Researcher: The target is a bacterial DUF4188 domain-containing protein. Its site is a mostly helical surface of hydrophobic residues and arginines, with neighbouring strands and loops.

Target sequence: MGRIHRERLTVRVEGPFVVFLVGMRINKPWKIHKWLPVLWAMRRMLRELASRPEAGCLGYFSCRTTVVQYWRSFVHLEAYARSRDSEHWPAWVAFNRRMAGCRGDVGIWHETYLVPAGGYEAIYSGMPPHGLGRVGELVPVAERTDGARLRLGGEGRPAELYAAPDPARLNISGTS

Starting minibinder: DDRFVRAVIEAVTIVLMAEDEDDDVVLFKLLRLFEDDFDEDDDDDDEENRRRRRRVVLALFYISDGNEELRERLLRWLRR

Modelled complex:
Amino acid sequence: MGRIHRERLTVRVEGPFVVFLVGMRINKPWKIHKWLPVLWAMRRMLRELASRPEAGCLGYFSCRTTVVQYWRSFVHLEAYARSRDSEHWPAWVAFNRRMAGCRGDVGIWHETYLVPAGGYEAIYSGMPPHGLGRVGELVPVAERTDGARLRLGGEGRPAELYAAPDPARLNISGTS
Amino acid sequence: DDRFVRAVIEAVTIVLMAEDEDDDVVLFKLLRLFEDDFDEDDDDDDEENRRRRRRVVLALFYISDGNEELRERLLRWLRR
Repeated sequence: MGRIHRERLTVRVEGPFVVFLVGMRINKPWKIHKWLPVLWAMRRMLRELASRPEAGCLGYFSCRTTVVQYWRSFVHLEAYARSRDSEHWPAWVAFNRRMAGCRGDVGIWHETYLVPAGGYEAIYSGMPPHGLGRVGELVPVAERTDGARLRLGGEGRPAELYAAPDPARLNISGTS
Repeated sequence: DDRFVRAVIEAVTIVLMAEDEDDDVVLFKLLRLFEDDFDEDDDDDDEENRRRRRRVVLALFYISDGNEELRERLLRWLRR
């Protein structure tokens, strides 16, 4: 638990990074013997990541049974995930399947986002270090960073980044 | 009652996901949560409740590998 900063802060993260969300859903709450080991496995994963910063996890936080992880690169995330598949710990997914007995007892999910350099913005007020604030440098909001578009890089970003895609060029309309 | 089960899940989740806590501390907090629930239900002679308690003890036993104090406490609890 970190100190609460009362001023408005933003965060500076150098270079690209990866956001990885992973979580579980307890679908049969009365089957404690099914979901407790899965929660324990999730805890063990987080303790391992905290003890091995060279693996490439820059930081994380959890909310109930969801964990948000920040990775140096997809290569680091993939190497960690592949190591778990070939070693004792690839059990996070396989363990869940085995412990659930049937496919509905515990749900698991994940999402991966590749973030280009500068492709983020954040604001904190009345918060301890949180989210990207555990990863990068927390700095006061200044005039040049007073606004979400400014924090995303402002005038240095192409206007097309904020525009909706042209529907006529989406492959969903066919082979043209 | 669904409210009771959800409260148990929330308490277990808070204990398990606490940052900067040793595994042994977390395991004993879990044991305490379940002991209180089971001791309050000791008057329930339902065979299904006894089976449920046994399954919880076995799950705690599985995850407590290397913690002899906890395992001895689990064994005493199982004998009740």

Modeller: Every structure and binding effect here is computed, not measured.

Researcher: Binder Phe34, in helix 2, rests against target Ile32. Is predicted binding impaired by Phe34→Gln?

Modeller: Yes, impaired, so phenylalanine stays. Glutamine only grazes Ile32, and its polar amide probably makes a poor partner for that hydrocarbon side chain.

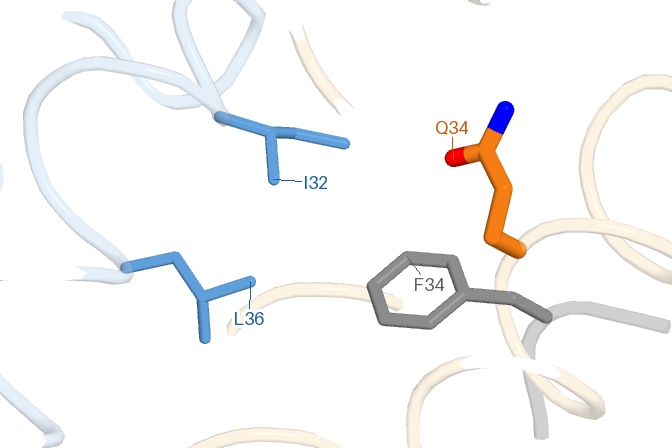
Binder Phe34→Gln beside target Ile32 and Leu36, with the old side chain gray, the new one orange and target residues blue. In every panel, a dashed line is a polar contact in that particular model; the description keeps to bonds found in a majority of the models.

Researcher: In helix 1, binder Glu10 forms a salt bridge with target Arg64. True or false: Glu10→Arg would boost affinity.

Modeller: True, predicted affinity goes up, and this candidate becomes the incumbent, our best so far. The bridge disappears and Arg10 finds no lasting partner on the target, so the contacts don't explain the gain.

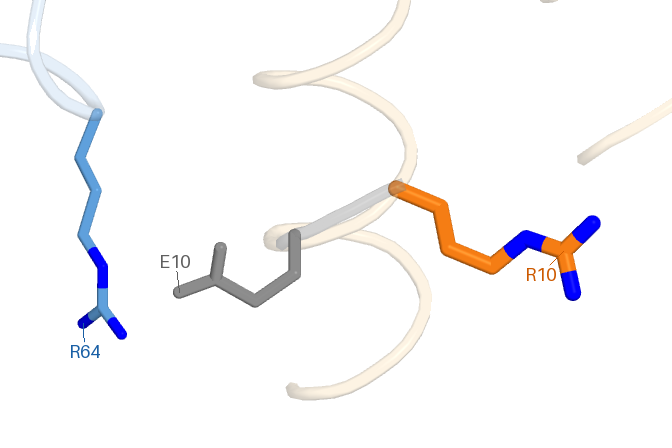
Binder Glu10→Arg beside target Arg64.

Researcher: Binder Phe4 in helix 1 touches target Pro29, Trp30 and Ile32, while Leu30 in helix 2 touches target Leu36 and Trp40. I'm curious whether Phe4→Tyr with Leu30→Ala holds the target more firmly.

Modeller: No, about as firmly in the prediction, so neither is kept. Tyr4 retains the ring's partners. Ala30 loses steady contact, and helix 3 gives up packing on target His33 and Leu36 while gaining Trp30. Those shifts appear tolerable in this pairing.

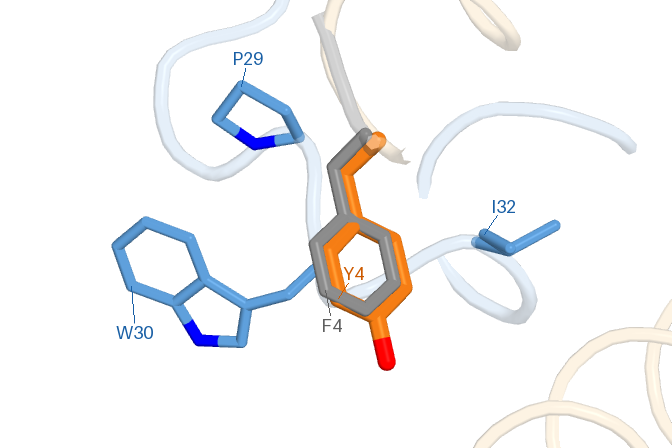
Binder Phe4→Tyr with target Pro29, Trp30 and Ile32.

Researcher: Binder loop residue Glu21 makes backbone hydrogen bonds to target Arg43 and Arg47. In helix 3, Val56 meets target Ile32, and Ile63 meets target Leu36, Pro37 and Trp40. Is binding impaired by Glu21→Ala, Val56→Ala and Ile63→Glu together?

Modeller: Yes, predicted binding is severely impaired, and the incumbent stands. Ala21 keeps both bonds and Ala56 touches target Ile32 and His33, but Glu63 retains only Trp40. Placing a charge on a hydrophobic patch is a plausible cause, though no substitution is isolated.

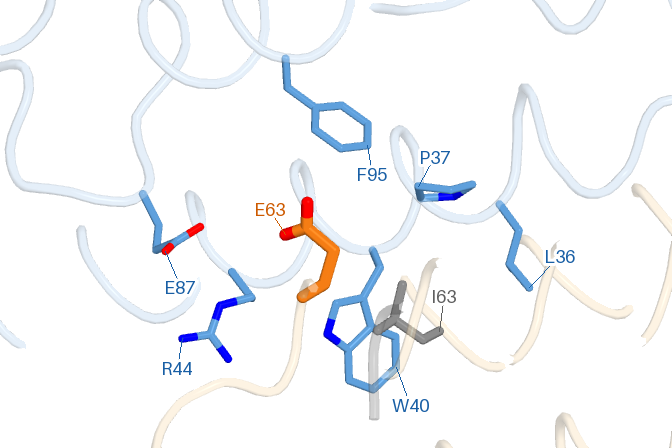
Binder Ile63→Glu with target residues including Leu36, Pro37 and Trp40.

Researcher: Binder Ala7, in helix 1, just brushes target Trp35. True or false: Ala7→Gly would raise affinity.

Modeller: False; computed affinity stays about level, and alanine remains. Gly7 makes no persistent contact, and the methyl group probably contributes little to the interface.

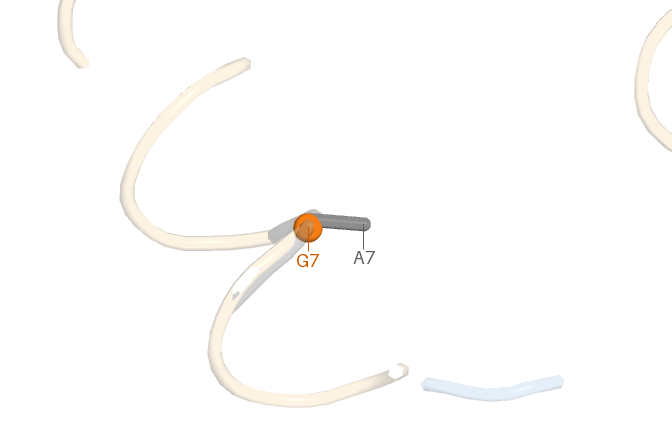
Binder Ala7→Gly, with no target residue near enough to draw.

Researcher: Binder loop residue Ala18 makes a backbone hydrogen bond to target Arg43, and Val26 in helix 2 lies against target Trp40 and Arg43. Does Ala18→Lys with Val26→Lys give a firmer hold than the incumbent?

Modeller: No, a far weaker one is predicted, and both are dropped. The binder cannot be placed reliably, so its contacts are unknown. Two long, positive side chains near Arg43 could cause repulsion or crowding.

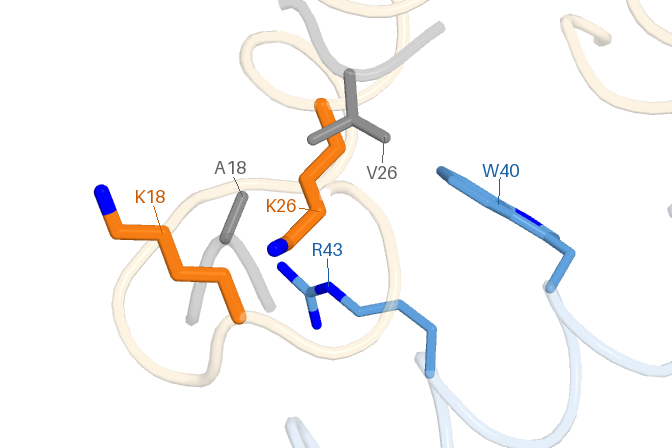
Binder Val26→Lys and Ala18→Lys with target Trp40 and Arg43.

Researcher: Returning to binder Glu21 and its backbone bonds to target Arg43 and Arg47, is binding impaired by Glu21→Asp?

Modeller: No, it's predicted to be preserved, and the incumbent stays. Asp21 bonds only to Arg43, while binder Ala18 loses its bond there and Leu30 leaves target Trp40. Keeping a negative charge near the arginines may be enough.

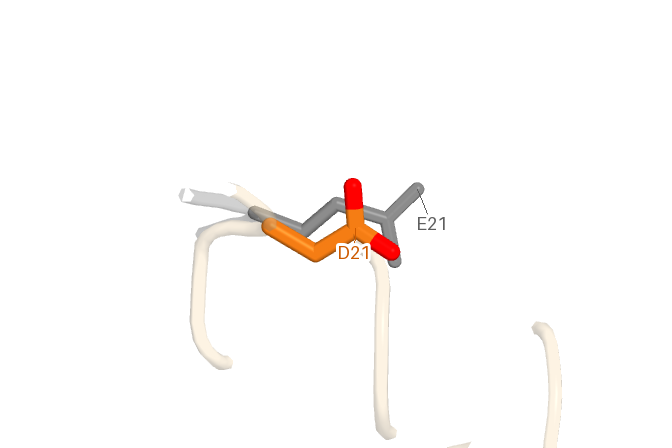
Binder Glu21→Asp, with no target residue within drawing distance.

Researcher: In the incumbent, Phe34 touches target Ile32 and Leu36. True or false: Phe34→Trp would boost affinity.

Modeller: False; modelled affinity is about unchanged, so Phe34 is retained. Tryptophan keeps both partners and adds target Trp35. Taken with the glutamine result, this suggests that a hydrophobic ring matters but extra size adds little.

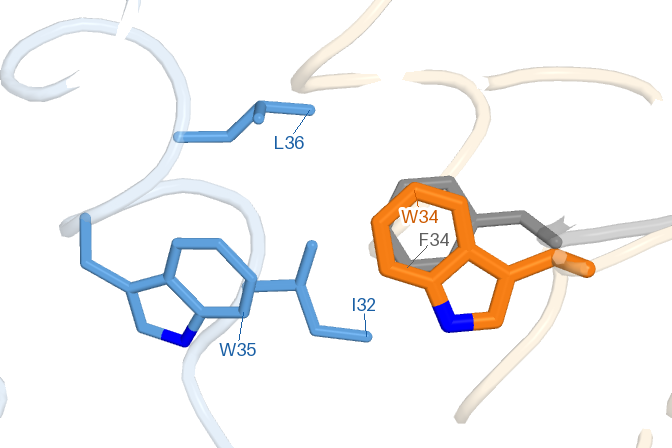
Binder Phe34→Trp with target Ile32, Trp35 and Leu36.

Researcher: I'd appreciate your insight on binder Val26→Tyr alone, where valine meets target Trp40 and Arg43. Is the target bound more firmly?

Modeller: No, far less firmly by prediction, so valine stays. Tyrosine touches the same pair, but binder Ala18 loses its backbone bond to Arg43. The position probably has little room, which would also fit the lysine candidate.

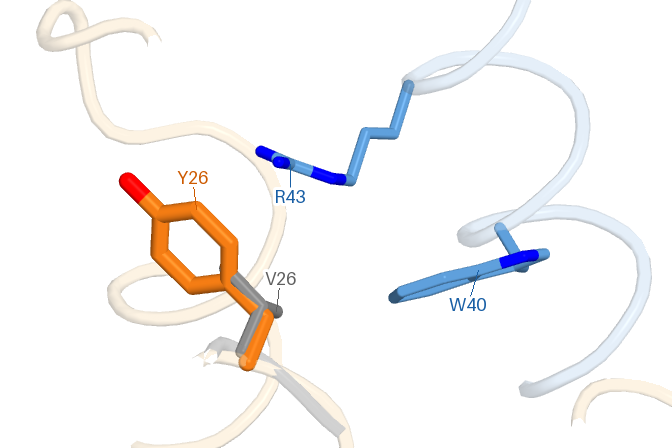
Binder Val26→Tyr with target Trp40 and Arg43.

Researcher: Binder Ala59, in helix 3, nestles against target His33, Leu36 and Pro37. Does Ala59→Gln impair binding?

Modeller: Yes, computed binding weakens, and alanine is kept. Gln59 retains His33 and Pro37 but loses Leu36, and binder Leu30 parts from target Trp40. The longer, polar side chain may wedge the surfaces apart.

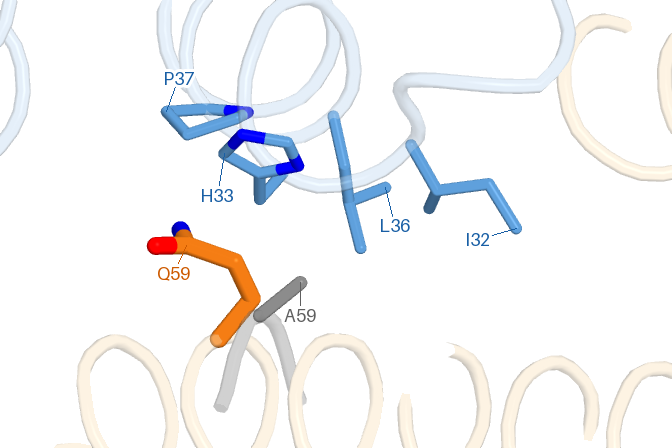
Binder Ala59→Gln with target Ile32, His33, Leu36 and Pro37.

Researcher: Also in helix 3, binder Arg55 touches target His33, and Tyr62 touches target Pro37 and Arg98. True or false: Arg55→Asn with Tyr62→Glu would raise affinity.

Modeller: True, predicted affinity rises, and both join the incumbent. Asn55 still meets His33, while Glu62 forms a salt bridge with Arg98. Binder Val5 gains packing on target Pro29, and Ile63 a backbone hydrogen bond to target Trp40. Charge pairing plausibly helps, but neither substitution can be credited alone.

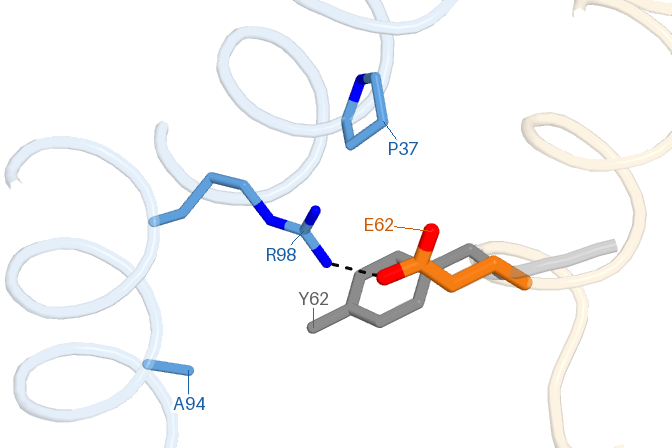
Binder Tyr62→Glu with target Pro37, Ala94 and Arg98.

Researcher: With Val5 of binder helix 1 now against target Pro29, I'm curious whether Val5→Ala tightens the hold.

Modeller: No, the expected hold is about as firm, and valine remains. Alanine scarcely reaches Pro29, suggesting that this contact matters little.

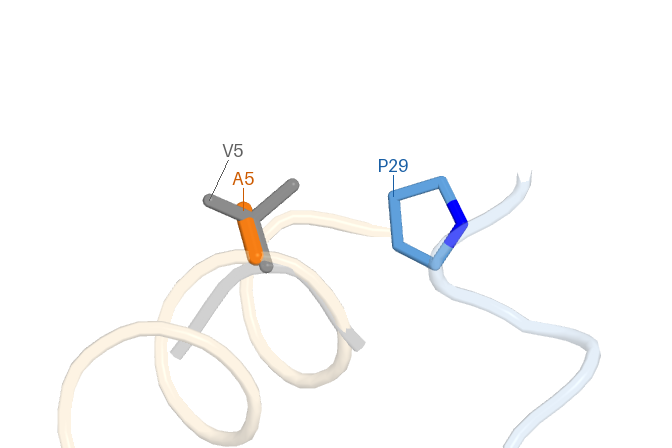
Binder Val5→Ala beside target Pro29.

Researcher: Binder Ile9, in helix 1, only skims target Arg64 in the incumbent. Is binding impaired by Ile9→Val?

Modeller: No, predicted binding is preserved, and the incumbent is unchanged. Val9 has no stable target contact, but there was probably little to lose.

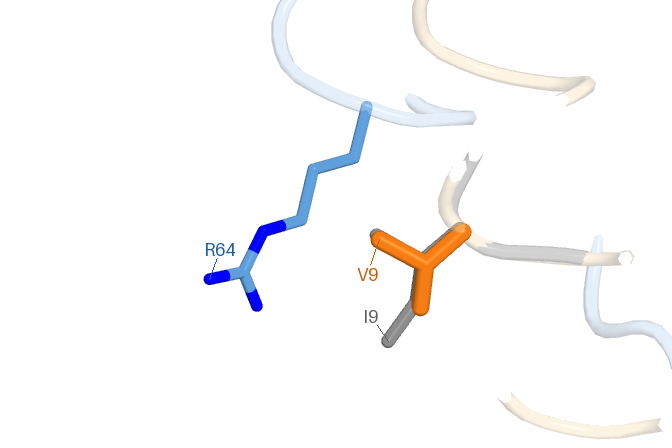
Binder Ile9→Val beside target Arg64.

Researcher: Binder loop residue Glu19 has a salt bridge with target Arg134 and a backbone hydrogen bond to target Arg47. True or false: Glu19→Phe would boost affinity.

Modeller: False; computed affinity goes down, so glutamate stays. Phenylalanine keeps the backbone bond and meets target Leu46 and Tyr60, but the salt bridge is gone. The new packing apparently cannot replace that charge pair.

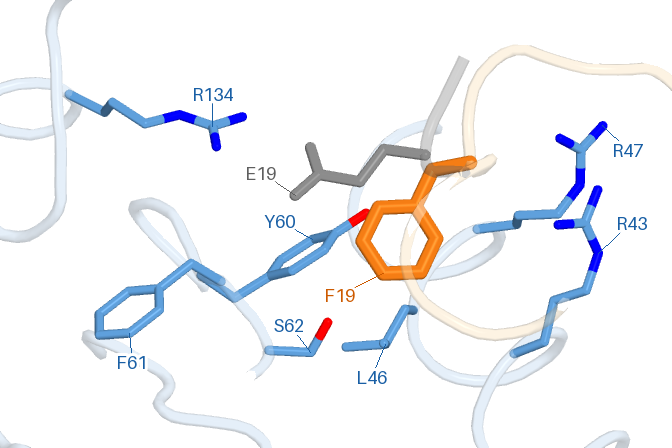
Binder Glu19→Phe with target residues including Leu46, Arg47, Tyr60 and Arg134.

Researcher: Binder Ile9 grazes target Arg64, its helix 1 neighbour Val12 touches target Leu39, Arg64 and Thr65, and binder Val56 meets target Ile32. Do Ile9→Ala, Val12→Ala and Val56→Ile together leave the target bound more firmly?

Modeller: Yes, more firmly in the prediction, and all three are carried forward. Both alanines rest on Arg64, and Ile56 on Ile32. Binder Leu16 trades packing on target Leu39 for a backbone hydrogen bond to Ser62, while binder Met17 and Glu19 reach target Ser62 and Tyr60, respectively. Smaller side chains may let helix 1 settle toward that strand, though the three effects cannot be separated.

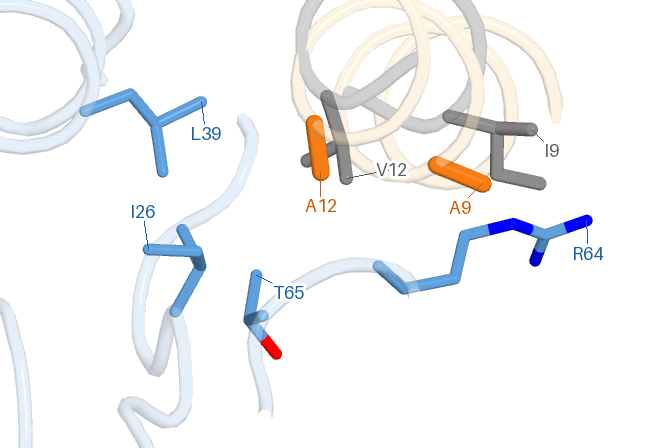
Binder Val12→Ala and Ile9→Ala with target Ile26, Leu39, Arg64 and Thr65.

Researcher: In helix 1, binder Ala9 now touches target Arg64, while Leu16 lies against target Met42 and Arg43 and bonds to Ser62. Is binding impaired by Ala9→Met with Leu16→Tyr?

Modeller: Yes, modelled binding is impaired, and neither is kept. Met9 still touches Arg64. Tyr16 contacts target Leu39, Met42, Arg43, Ser62 and Arg64, and hydrogen bonds to the Leu39 backbone instead of Ser62. Meanwhile binder Val15, Met17 and Glu19 lose their packing on target Leu39, Ser62 and Tyr60, respectively. Added bulk at either position may displace these neighbours.

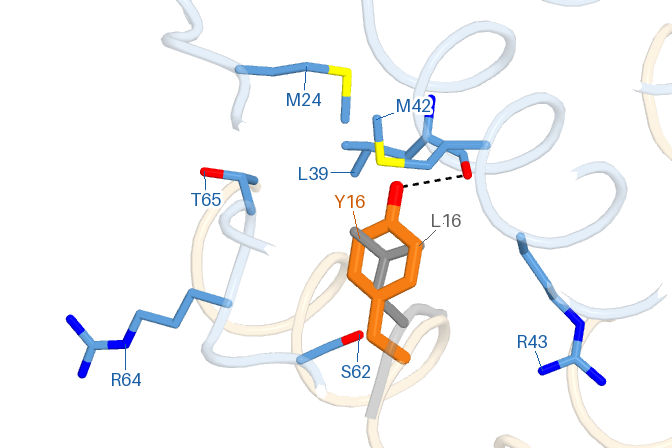
Binder Leu16→Tyr with target residues including Leu39, Met42, Arg43 and Ser62.

Researcher: Which design comes out best overall?

Modeller: The one carrying Ile9→Ala, Glu10→Arg, Val12→Ala, Arg55→Asn, Val56→Ile and Tyr62→Glu. It is predicted to bind far better than the start, with a confidently modelled interface.

Final sequence: DDRFVRAVARAATIVLMAEDEDDDVVLFKLLRLFEDDFDEDDDDDDEENRRRRRNIVLALFEISDGNEELRERLLRWLRR

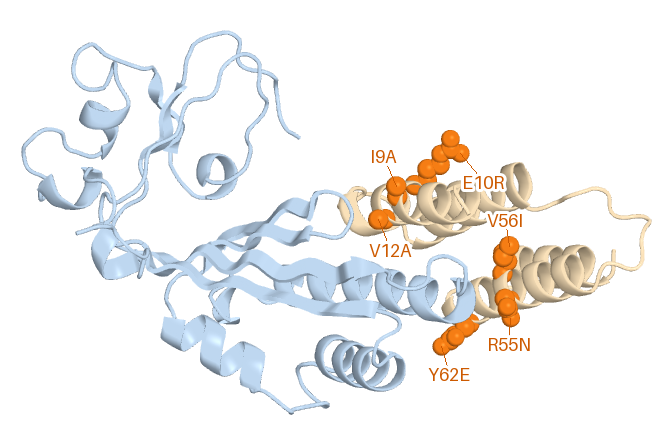
The final complex, with the target pale blue, the binder pale orange and side chains that differ from the start as orange spheres.

Researcher: What does this target want from a binder?

Modeller: The predictions favor hydrophobic cover for the target's stretch from Pro29 to Trp40, supplied by binder residues including Phe4, Val8, Val15, Leu27, Phe34, Ile56 and Ile63. An aromatic ring suits binder position 34, while compact side chains suit the apparently tight spots at Val26 and Ala59. Alanines at 9 and 12 are favored in combination with Ile56, with binder Leu16 and Met17 meeting the strand around target Ser62.

Around that core, they favor well-placed acids: binder Glu19 pairs with target Arg134, Asp23 with target Arg43 and Arg44, and Glu62 with target Arg98. Asp23 is never varied, however, and Glu62 arrives together with Asn55. Nor is every salt bridge worth keeping, since arginine is preferred to glutamate at binder position 10.

The predictions disfavor glutamine at binder positions 34 and 59, a bulky residue at 26, and trading the acid at 19 for phenylalanine. Less certainly, because the evidence comes from combined substitutions, they argue against a charge at 63, lysine at 18, and extra bulk at 9 and 16.